The target was the CUB domain of the bone morphogenetic protein 1 homolog from Strongylocentrotus purpuratus.

Target sequence: CGGHIERESGTLQSPNYPDDYHPSKECVWLITMPANYTVGLSFQSFEIERHETCIYDYVEVRDGHEDTSPLIGRYCGYFIPDDIKSTGNKMMVTFVSDGSVNKGGFSADFFK

Starting nanobody, numbered sequentially along the chain: QVQLQESGGGLVQAGGSLRLSCAASGRGSNLNARGWFRQAPGKEREFVTAIRISDGDTNYADSVKGRFTISRDNAKNTAYLQMNSLKPEDTAVYYCAGRHGRLTERAEDWAYWGQGTQVTVSS

The predicted pose of the binder on its target:
Amino acid sequence: CGGHIERESGTLQSPNYPDDYHPSKECVWLITMPANYTVGLSFQSFEIERHETCIYDYVEVRDGHEDTSPLIGRYCGYFIPDDIKSTGNKMMVTFVSDGSVNKGGFSADFFK
Amino acid sequence: QVQLQESGGGLVQAGGSLRLSCAASGRGSNLNARGWFRQAPGKEREFVTAIRISDGDTNYADSVKGRFTISRDNAKNTAYLQMNSLKPEDTAVYYCAGRHGRLTERAEDWAYWGQGTQVTVSS
Repeated sequence: CGGHIERESGTLQSPNYPDDYHPSKECVWLITMPANYTVGLSFQSFEIERHETCIYDYVEVRDGHEDTSPLIGRYCGYFIPDDIKSTGNKMMVTFVSDGSVNKGGFSADFFK
Repeated sequence: QVQLQESGGGLVQAGGSLRLSCAASGRGSNLNARGWFRQAPGKEREFVTAIRISDGDTNYADSVKGRFTISRDNAKNTAYLQMNSLKPEDTAVYYCAGRHGRLTERAEDWAYWGQGTQVTVSS
């Protein structure tokens, strides 16, 4: 899972989607659009183990490709996150799972 | 967001039948699994039945096998619970539940829940 993506649109999914994601996973997607376009991200399903601060299982979205890039949001639980838009042509999406939890994961579409 | 709404509950005499419906709506509501749980006063919520939407695979609690049938109408995004040969011990609030993942009998594994509908079986 994960990798560098230079397509203008597509779908990101937790491993094993639509079945439950496995524990101890880390997926990092590095999305790059053509110059002068932003990256849009829209979640179609979202079912990740709940936690007050999302420190165990989560999806994290950053405005850029670096660990130091501005954080757009970090999400867990069952509410579908609002649509997200980068400021430039790069976005990083990270999925992390920890212990033994049976949740359905997520599916999100990216687009220019 | 995903919303589940039960309907069809009510009062029925022992031996009778009742059909519950659970309509799913909202963004993300194409759930892979739909189920029914019930809770009688003073008891924990217990598994009744579940169905996998993609292939119709089902699971039933032993206490309802042969009497209850779960089904789905994918066009209406609705799950049904047909309850036959009802007994006073079936009296409970019935909750429909949903999740994207696999079938499970554990209530804590289900992400989405309806508000519940009362079923009362009189003797």

All structures and binding outcomes here were computed by a prediction model; none was measured experimentally.

The first variant changed the binder's Arg27 to Met and Gly28 to Ser, both in CDR1, and scored far below the starting design. Arg27 had formed a salt bridge with target Asp83, rested against Ile80, and hydrogen-bonded to Ser42 and the Phe43 backbone, while Gly28 only grazed the target. The variant could not be placed reliably. Methionine lacks the charge to pair with Asp83, a plausible cause, though the serine may have contributed.

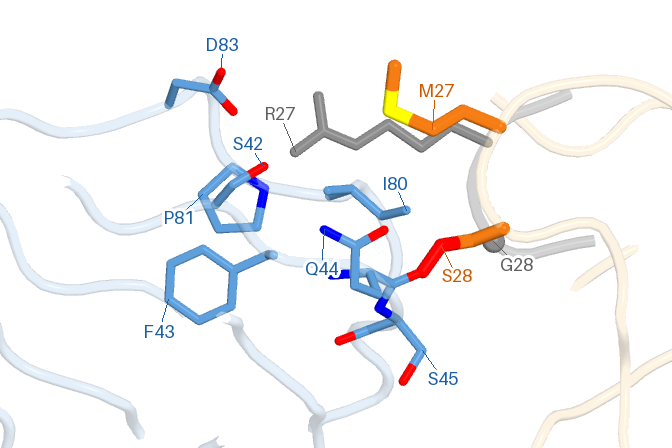
Arg27 to Met and Gly28 to Ser near target Ser42, Phe43, Ile80 and Asp83, with old side chains gray, new ones orange and target residues blue. These views use one predicted model apiece and draw its polar contacts as dashes; the text counts only contacts that most of the models share.

With Asn32 to Gly in CDR1 and Gly101 to Phe in CDR3, predicted affinity was much lower, and the binding position became uncertain. Asn32 had made no consistent contact. Gly101 had lain just within reach of target Pro18, Asp20, Glu47 and Gly104, where there may have been no room for a ring.

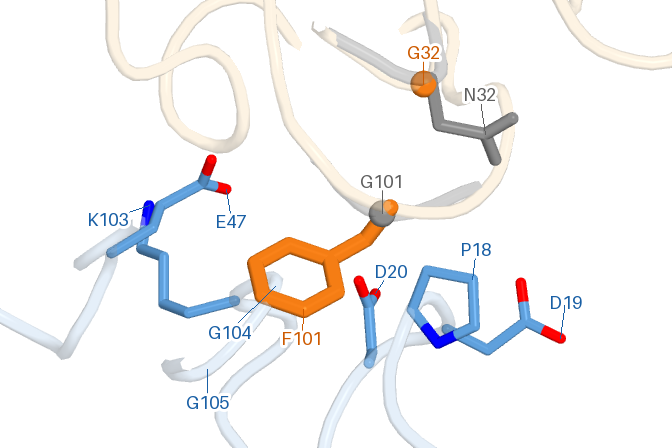
Asn32 to Gly and Gly101 to Phe, overlaid on the earlier pose, with target Pro18, Asp20, Glu47 and Gly104.

Ser29 to Phe in CDR1, together with His100 to Phe in CDR3, reduced predicted binding. Ser29 had no lasting contact, whereas His100 had lain against target Ser45, Glu47 and Gly104, its backbone hydrogen-bonded to Glu47. No dependable complex emerged to show which phenylalanine was responsible.

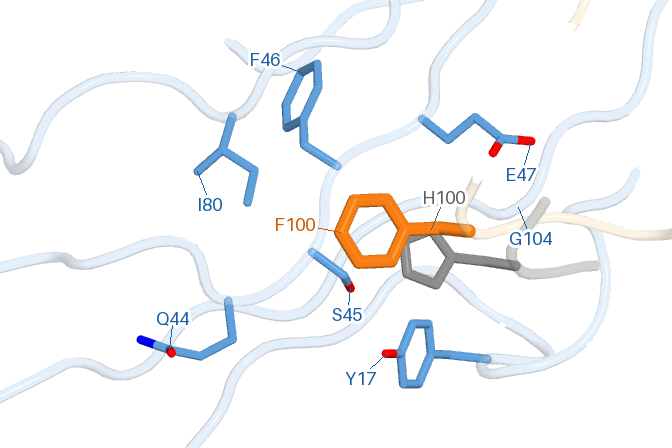
His100 to Phe beside target Ser45, Glu47 and Gly104.

A CDR3 variant carrying Gly101 to Asn and Ala111 to Ile scored below the starting design. Ala111 had nestled against target Glu47 and Tyr78, and Gly101 had skimmed the surface near Asp20. Both substitutions added bulk close to the target, so crowding was possible, but the modelled placement was too uncertain to tell.

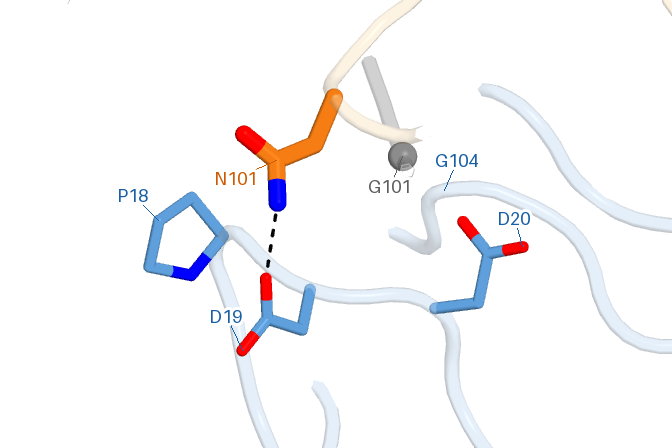
Gly101 to Asn near target Pro18, Asp19, Asp20 and Gly104.

Predicted binding was sharply reduced by Gly28 to Glu with Arg99 to Lys. Arg99, in CDR3, had formed salt bridges with target Asp20 and Glu47; Gly28 had brushed Gln44 and Ile80. The model found no convincing complex. Lysine kept the charge but may have spanned the acids less well than arginine's broad guanidinium group, and the new glutamate may have been unwelcome on an acidic target.

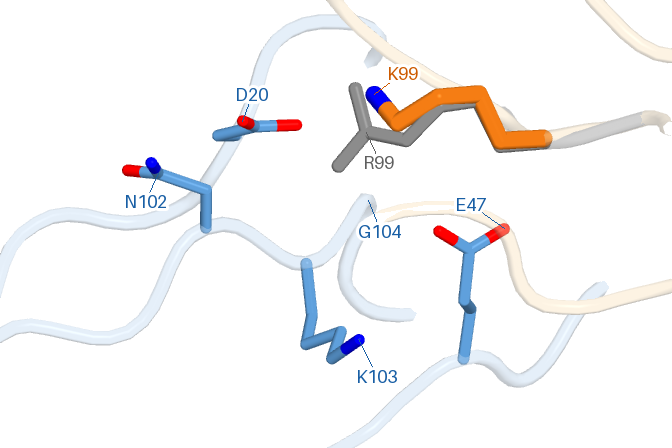
Arg99 to Lys, overlaid on the earlier pose, with target Asp20 and Glu47.

Changing Gly28 to Pro and His100 to Gly gave much lower predicted affinity and no reliable placement. Glycine removed the ring that had covered target Ser45 and Glu47, while proline restricted the backbone beside the binder's Arg27. Either could have unsettled the interface.

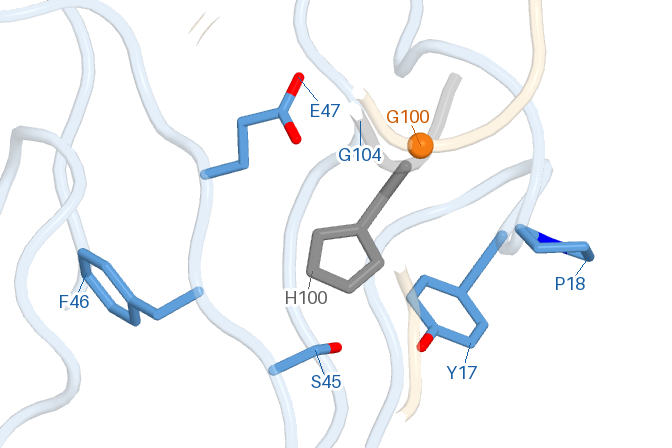
His100 to Gly, overlaid on the earlier pose, with target Ser45, Glu47 and Gly104.

Asn32 to His with His100 to Phe improved predicted binding, and this variant became the current lead. Where Asn32 had been idle, His32 hydrogen-bonded to target Tyr17 and leaned on Tyr17 and Pro18. Phe100 kept the contacts with Ser45 and Glu47 and made a backbone-to-backbone hydrogen bond with Gly104. Elsewhere, binder Asp109 engaged target Asn102, and binder Arg27 lost its bond to Ser42. Since Phe100 had fared poorly alongside Phe29, its partner evidently mattered, and the histidine's new contacts offered a plausible source of the gain.

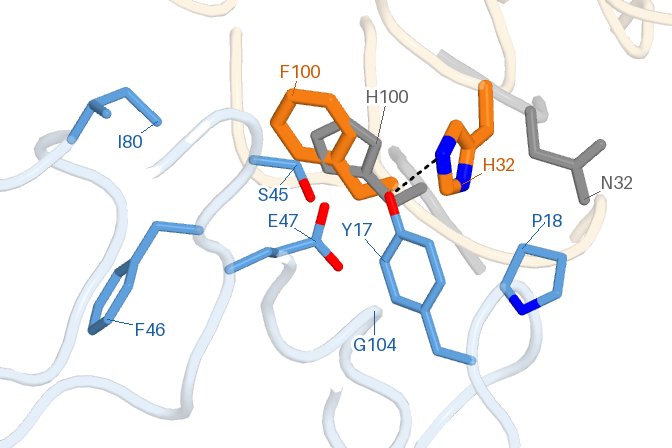
Asn32 to His and His100 to Phe with target Tyr17, Pro18, Ser45, Glu47 and Gly104.

The next variant, His32 to Phe with Arg99 to Glu, scored far below the current lead. Phenylalanine could not supply His32's hydrogen bond to target Tyr17. Arg99 had bridged target Asp20 and Glu47 and bonded to the Asn102 backbone, so glutamate there probably introduced repulsion. The complex was no longer modelled with confidence.

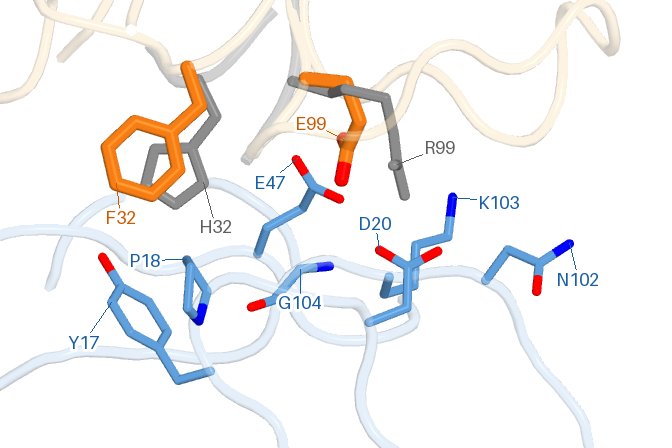
His32 to Phe and Arg99 to Glu, overlaid on the earlier pose, with target Tyr17, Pro18, Asp20 and Glu47.

Arg27 to Gln and Arg102 to Leu together made predicted affinity much lower. In the current lead, Arg27 paired with target Asp82 and Asp83 and bonded to the backbones of Phe43 and Pro81, while Arg102, in CDR3, paired with Asp20. Neither neutral replacement could form a salt bridge, but with no trustworthy structure the loss could not be apportioned.

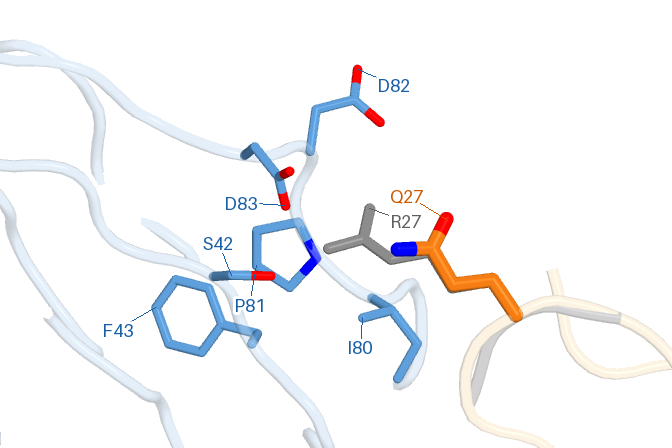
Arg27 to Gln, overlaid on the earlier pose, with target Phe43, Pro81, Asp82 and Asp83.

For Asp109 to Glu with Tyr112 to Leu, both in CDR3, predicted binding was reduced. Asp109 had hydrogen-bonded to target Asn102, which the longer glutamate only skirted. Tyr112 had lain against target Tyr78 and bonded to the backbones of Phe46 and Tyr78; leucine, with no hydroxyl, merely brushed Tyr78 and Phe79. Binder Arg27 also lost its bond to Phe43. Both positions appeared to need well-placed polar groups.

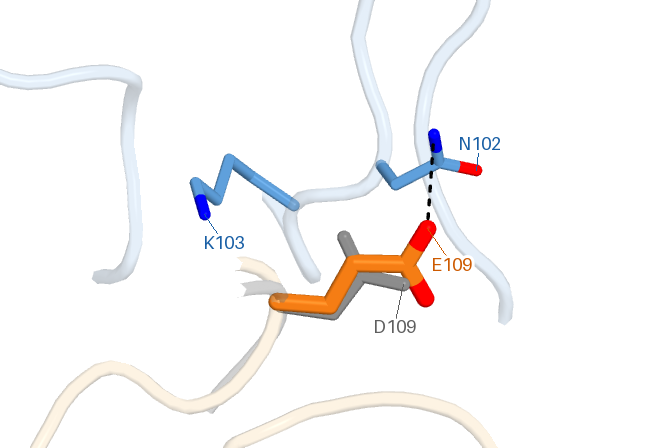
Asp109 to Glu beside target Asn102 and Lys103.

Substituting Arg27 to Ser and His32 to Asn left the design far below the current lead, without a clear binding position. Serine was uncharged and probably too short to reach target Asp82 and Asp83. Asparagine restored the starting residue, giving up the ring that had met target Tyr17 and Pro18.

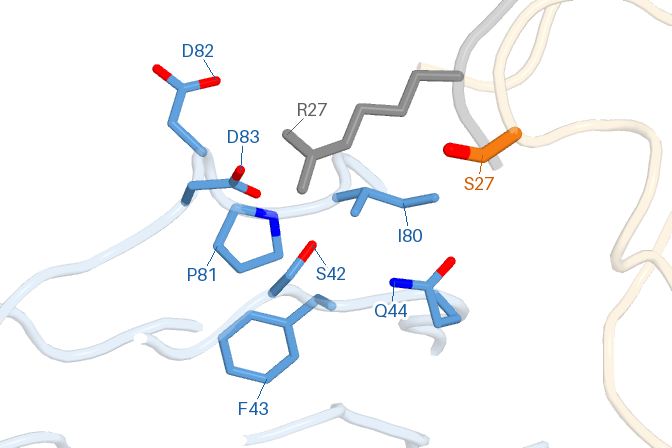
Arg27 to Ser near target Ile80, Pro81, Asp82 and Asp83.

Gly101 to Asp combined with Glu108 to Ala greatly reduced predicted binding, and the placement was again unreliable. Binder Glu108, in CDR3, had bonded to target Lys103 through its backbone, which alanine could in principle also do. The aspartate was thus the likelier problem, adding bulk and negative charge near target Asp20.

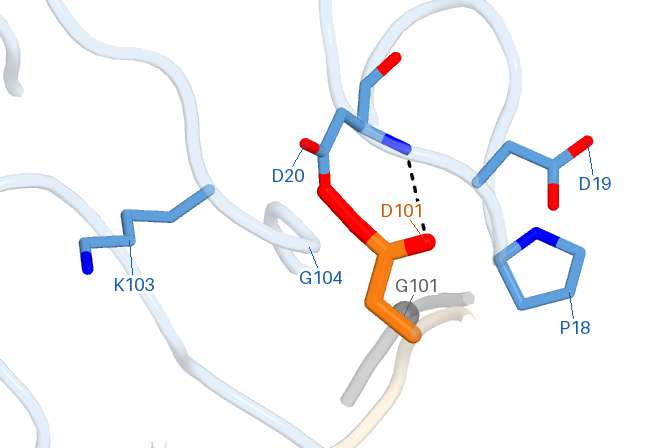
Gly101 to Asp near target Pro18, Asp19, Asp20 and Gly104.

Predicted affinity was far lower after Arg99 to Gly and Arg102 to Lys. Lysine might still have paired with target Asp20, as Arg102 had, but glycine could replace none of Arg99's side-chain bonds to target Asp20, Glu47 and Asn102. That suggested position 99 as the main cause, although no credible complex was obtained.

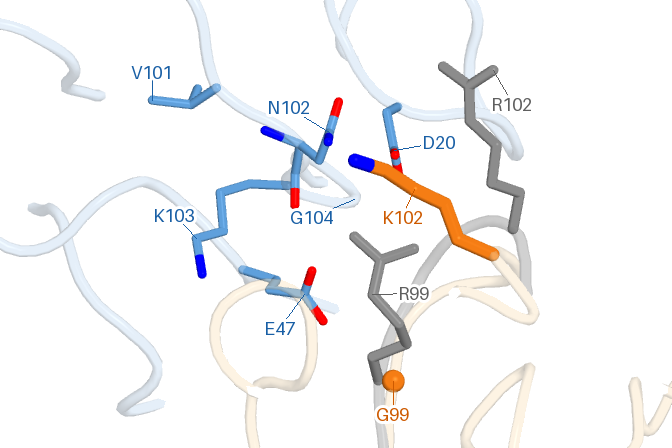
Arg99 to Gly and Arg102 to Lys, overlaid on the earlier pose, with target Asp20, Glu47 and Asn102.

Arg27 to Lys with Glu108 to Asp scored above the current lead and replaced it. Lys27 kept the salt bridge to target Asp83, the contact with Ile80 and the bond to the Pro81 backbone, but let go of Asp82 and Phe43. Asp108 retained the backbone bond to target Lys103. These contacts did not explain the gain, though they suggested that either basic residue could serve at position 27.

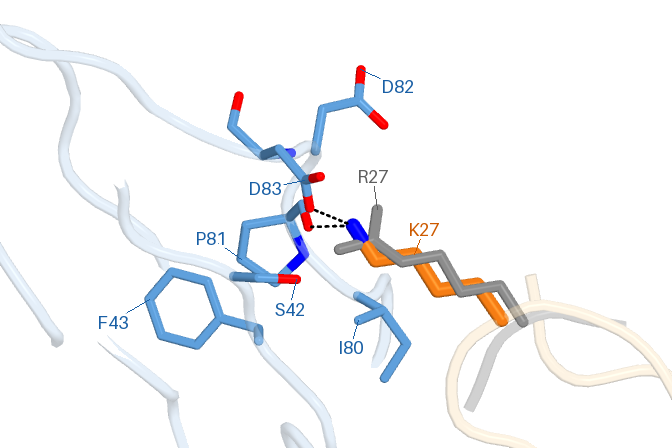
Arg27 to Lys with target Phe43, Ile80, Pro81, Asp82 and Asp83.

The pairing of Arg99 to Glu and Asp109 to Trp gave much lower predicted affinity. The charge facing target Asp20 and Glu47 was reversed again, and a bulky indole replaced the small carboxylate that had bonded to target Asn102. Repulsion or crowding could each have explained why the model failed to settle on a complex.

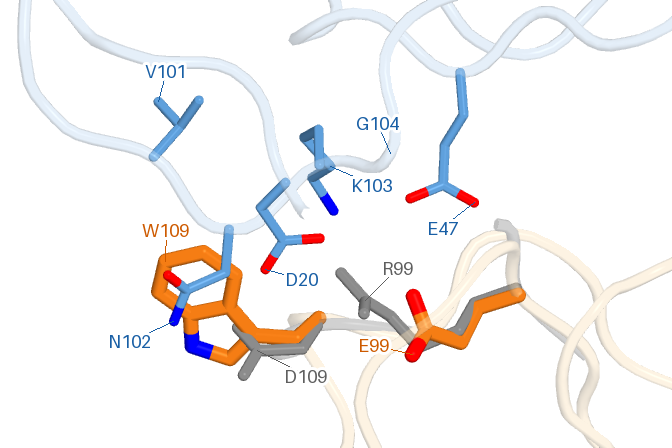
Arg99 to Glu and Asp109 to Trp, overlaid on the earlier pose, with target Asp20, Glu47 and Asn102.

On its own, Arg102 to Ser improved predicted binding and was carried forward in the current lead. The salt bridge with target Asp20 gave way to a hydrogen bond with Asp19. Binder Arg99 already paired with Asp20, so a short polar side chain serving the neighbouring acid may have fitted better. In hindsight, lost charge at binder position 102 was an unlikely explanation for the earlier result with Gln27 and Leu102.

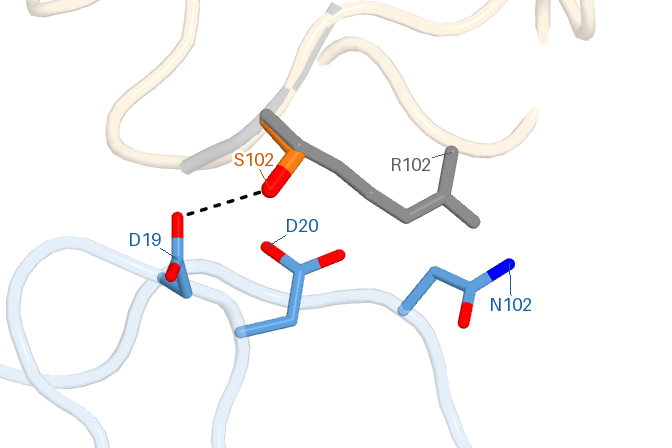
Arg102 to Ser beside target Asp19, Asp20 and Asn102.

His32 to Met with Phe100 to Ser scored far below the current lead. Met32 still touched target Pro18 but lost His32's hold on Tyr17 and its hydrogen bond to the Pro18 backbone. Ser100 kept the backbone bond to target Glu47 and added a side-chain bond, yet no longer lay against Ser45 and Glu47. Binder Tyr112 came into contact with Glu47, while Arg99 lost its salt bridge there. The new contacts apparently could not make up for the missing rings.

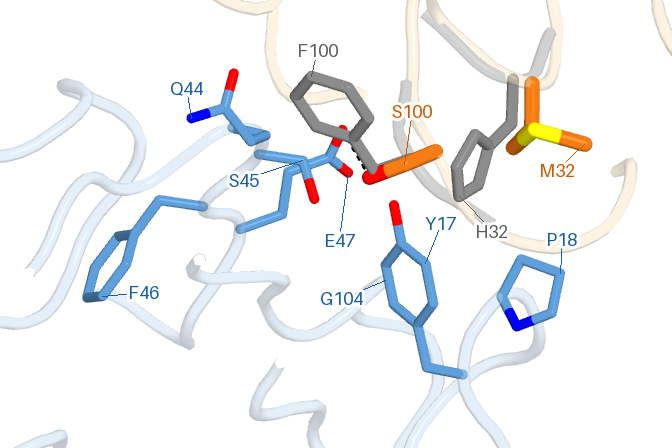
His32 to Met and Phe100 to Ser with target Tyr17, Pro18, Ser45 and Glu47.

With Phe100 to Arg alone, predicted binding was greatly reduced and the binder's position became uncertain. Phe100 had rested on target Ser45 and Glu47. Although a positive charge might seem suited to Glu47, the binder's Arg99 already paired with it, and this spot probably favored a compact, flat ring over a long, charged chain.

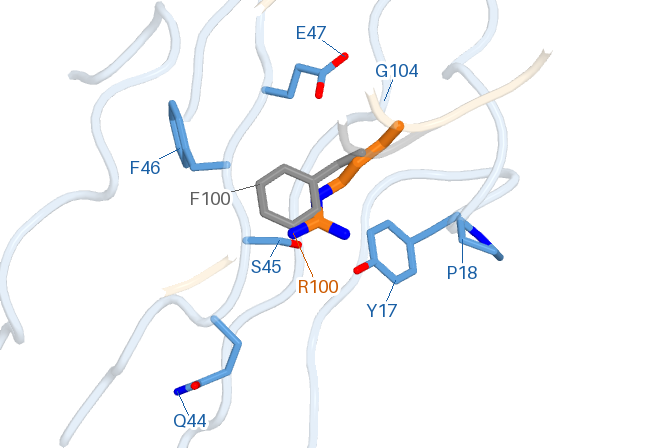
Phe100 to Arg near target Ser45, Phe46, Glu47 and Gly104.

The best design overall carried Arg27 to Lys, Asn32 to His, His100 to Phe, Arg102 to Ser and Glu108 to Asp. Its predicted affinity was far higher than that of the starting design, and its interface was modelled with moderate confidence.

Final sequence: QVQLQESGGGLVQAGGSLRLSCAASGKGSNLHARGWFRQAPGKEREFVTAIRISDGDTNYADSVKGRFTISRDNAKNTAYLQMNSLKPEDTAVYYCAGRFGSLTERADDWAYWGQGTQVTVSS

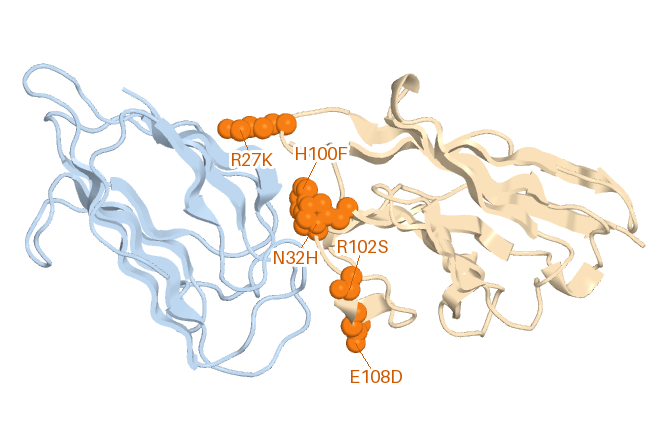
The whole final complex, with the target pale blue, the binder pale orange and side chains that differ from the start as orange spheres.

Against this target, the predictions favored well-placed positive charges: Arg99 between target Asp20 and Glu47, and a basic residue at binder position 27 facing Asp83. They also favored rings, with His32 against target Tyr17 and Pro18, Phe100 over Ser45 and Glu47, and Tyr112 beside Tyr78. Short polar side chains suited binder positions 102 and 109, with serine reaching target Asp19 and aspartate reaching target Asn102. The binder's framework Gln1 against Phe79 and Ile80, Ala111 against Glu47 and Tyr78, and the backbone of Asp108 bonded to Lys103 completed the interface.

The predictions disfavored replacing Arg99, neutralizing position 27, removing the rings, and enlarging Gly28 or Gly101, although those changes were mostly seen in pairs. The single substitutions gave the clearest advice: arginine was disfavored at binder position 100 and serine was preferred to it at 102, so even on this acidic surface, extra positive charge was no substitute for fit.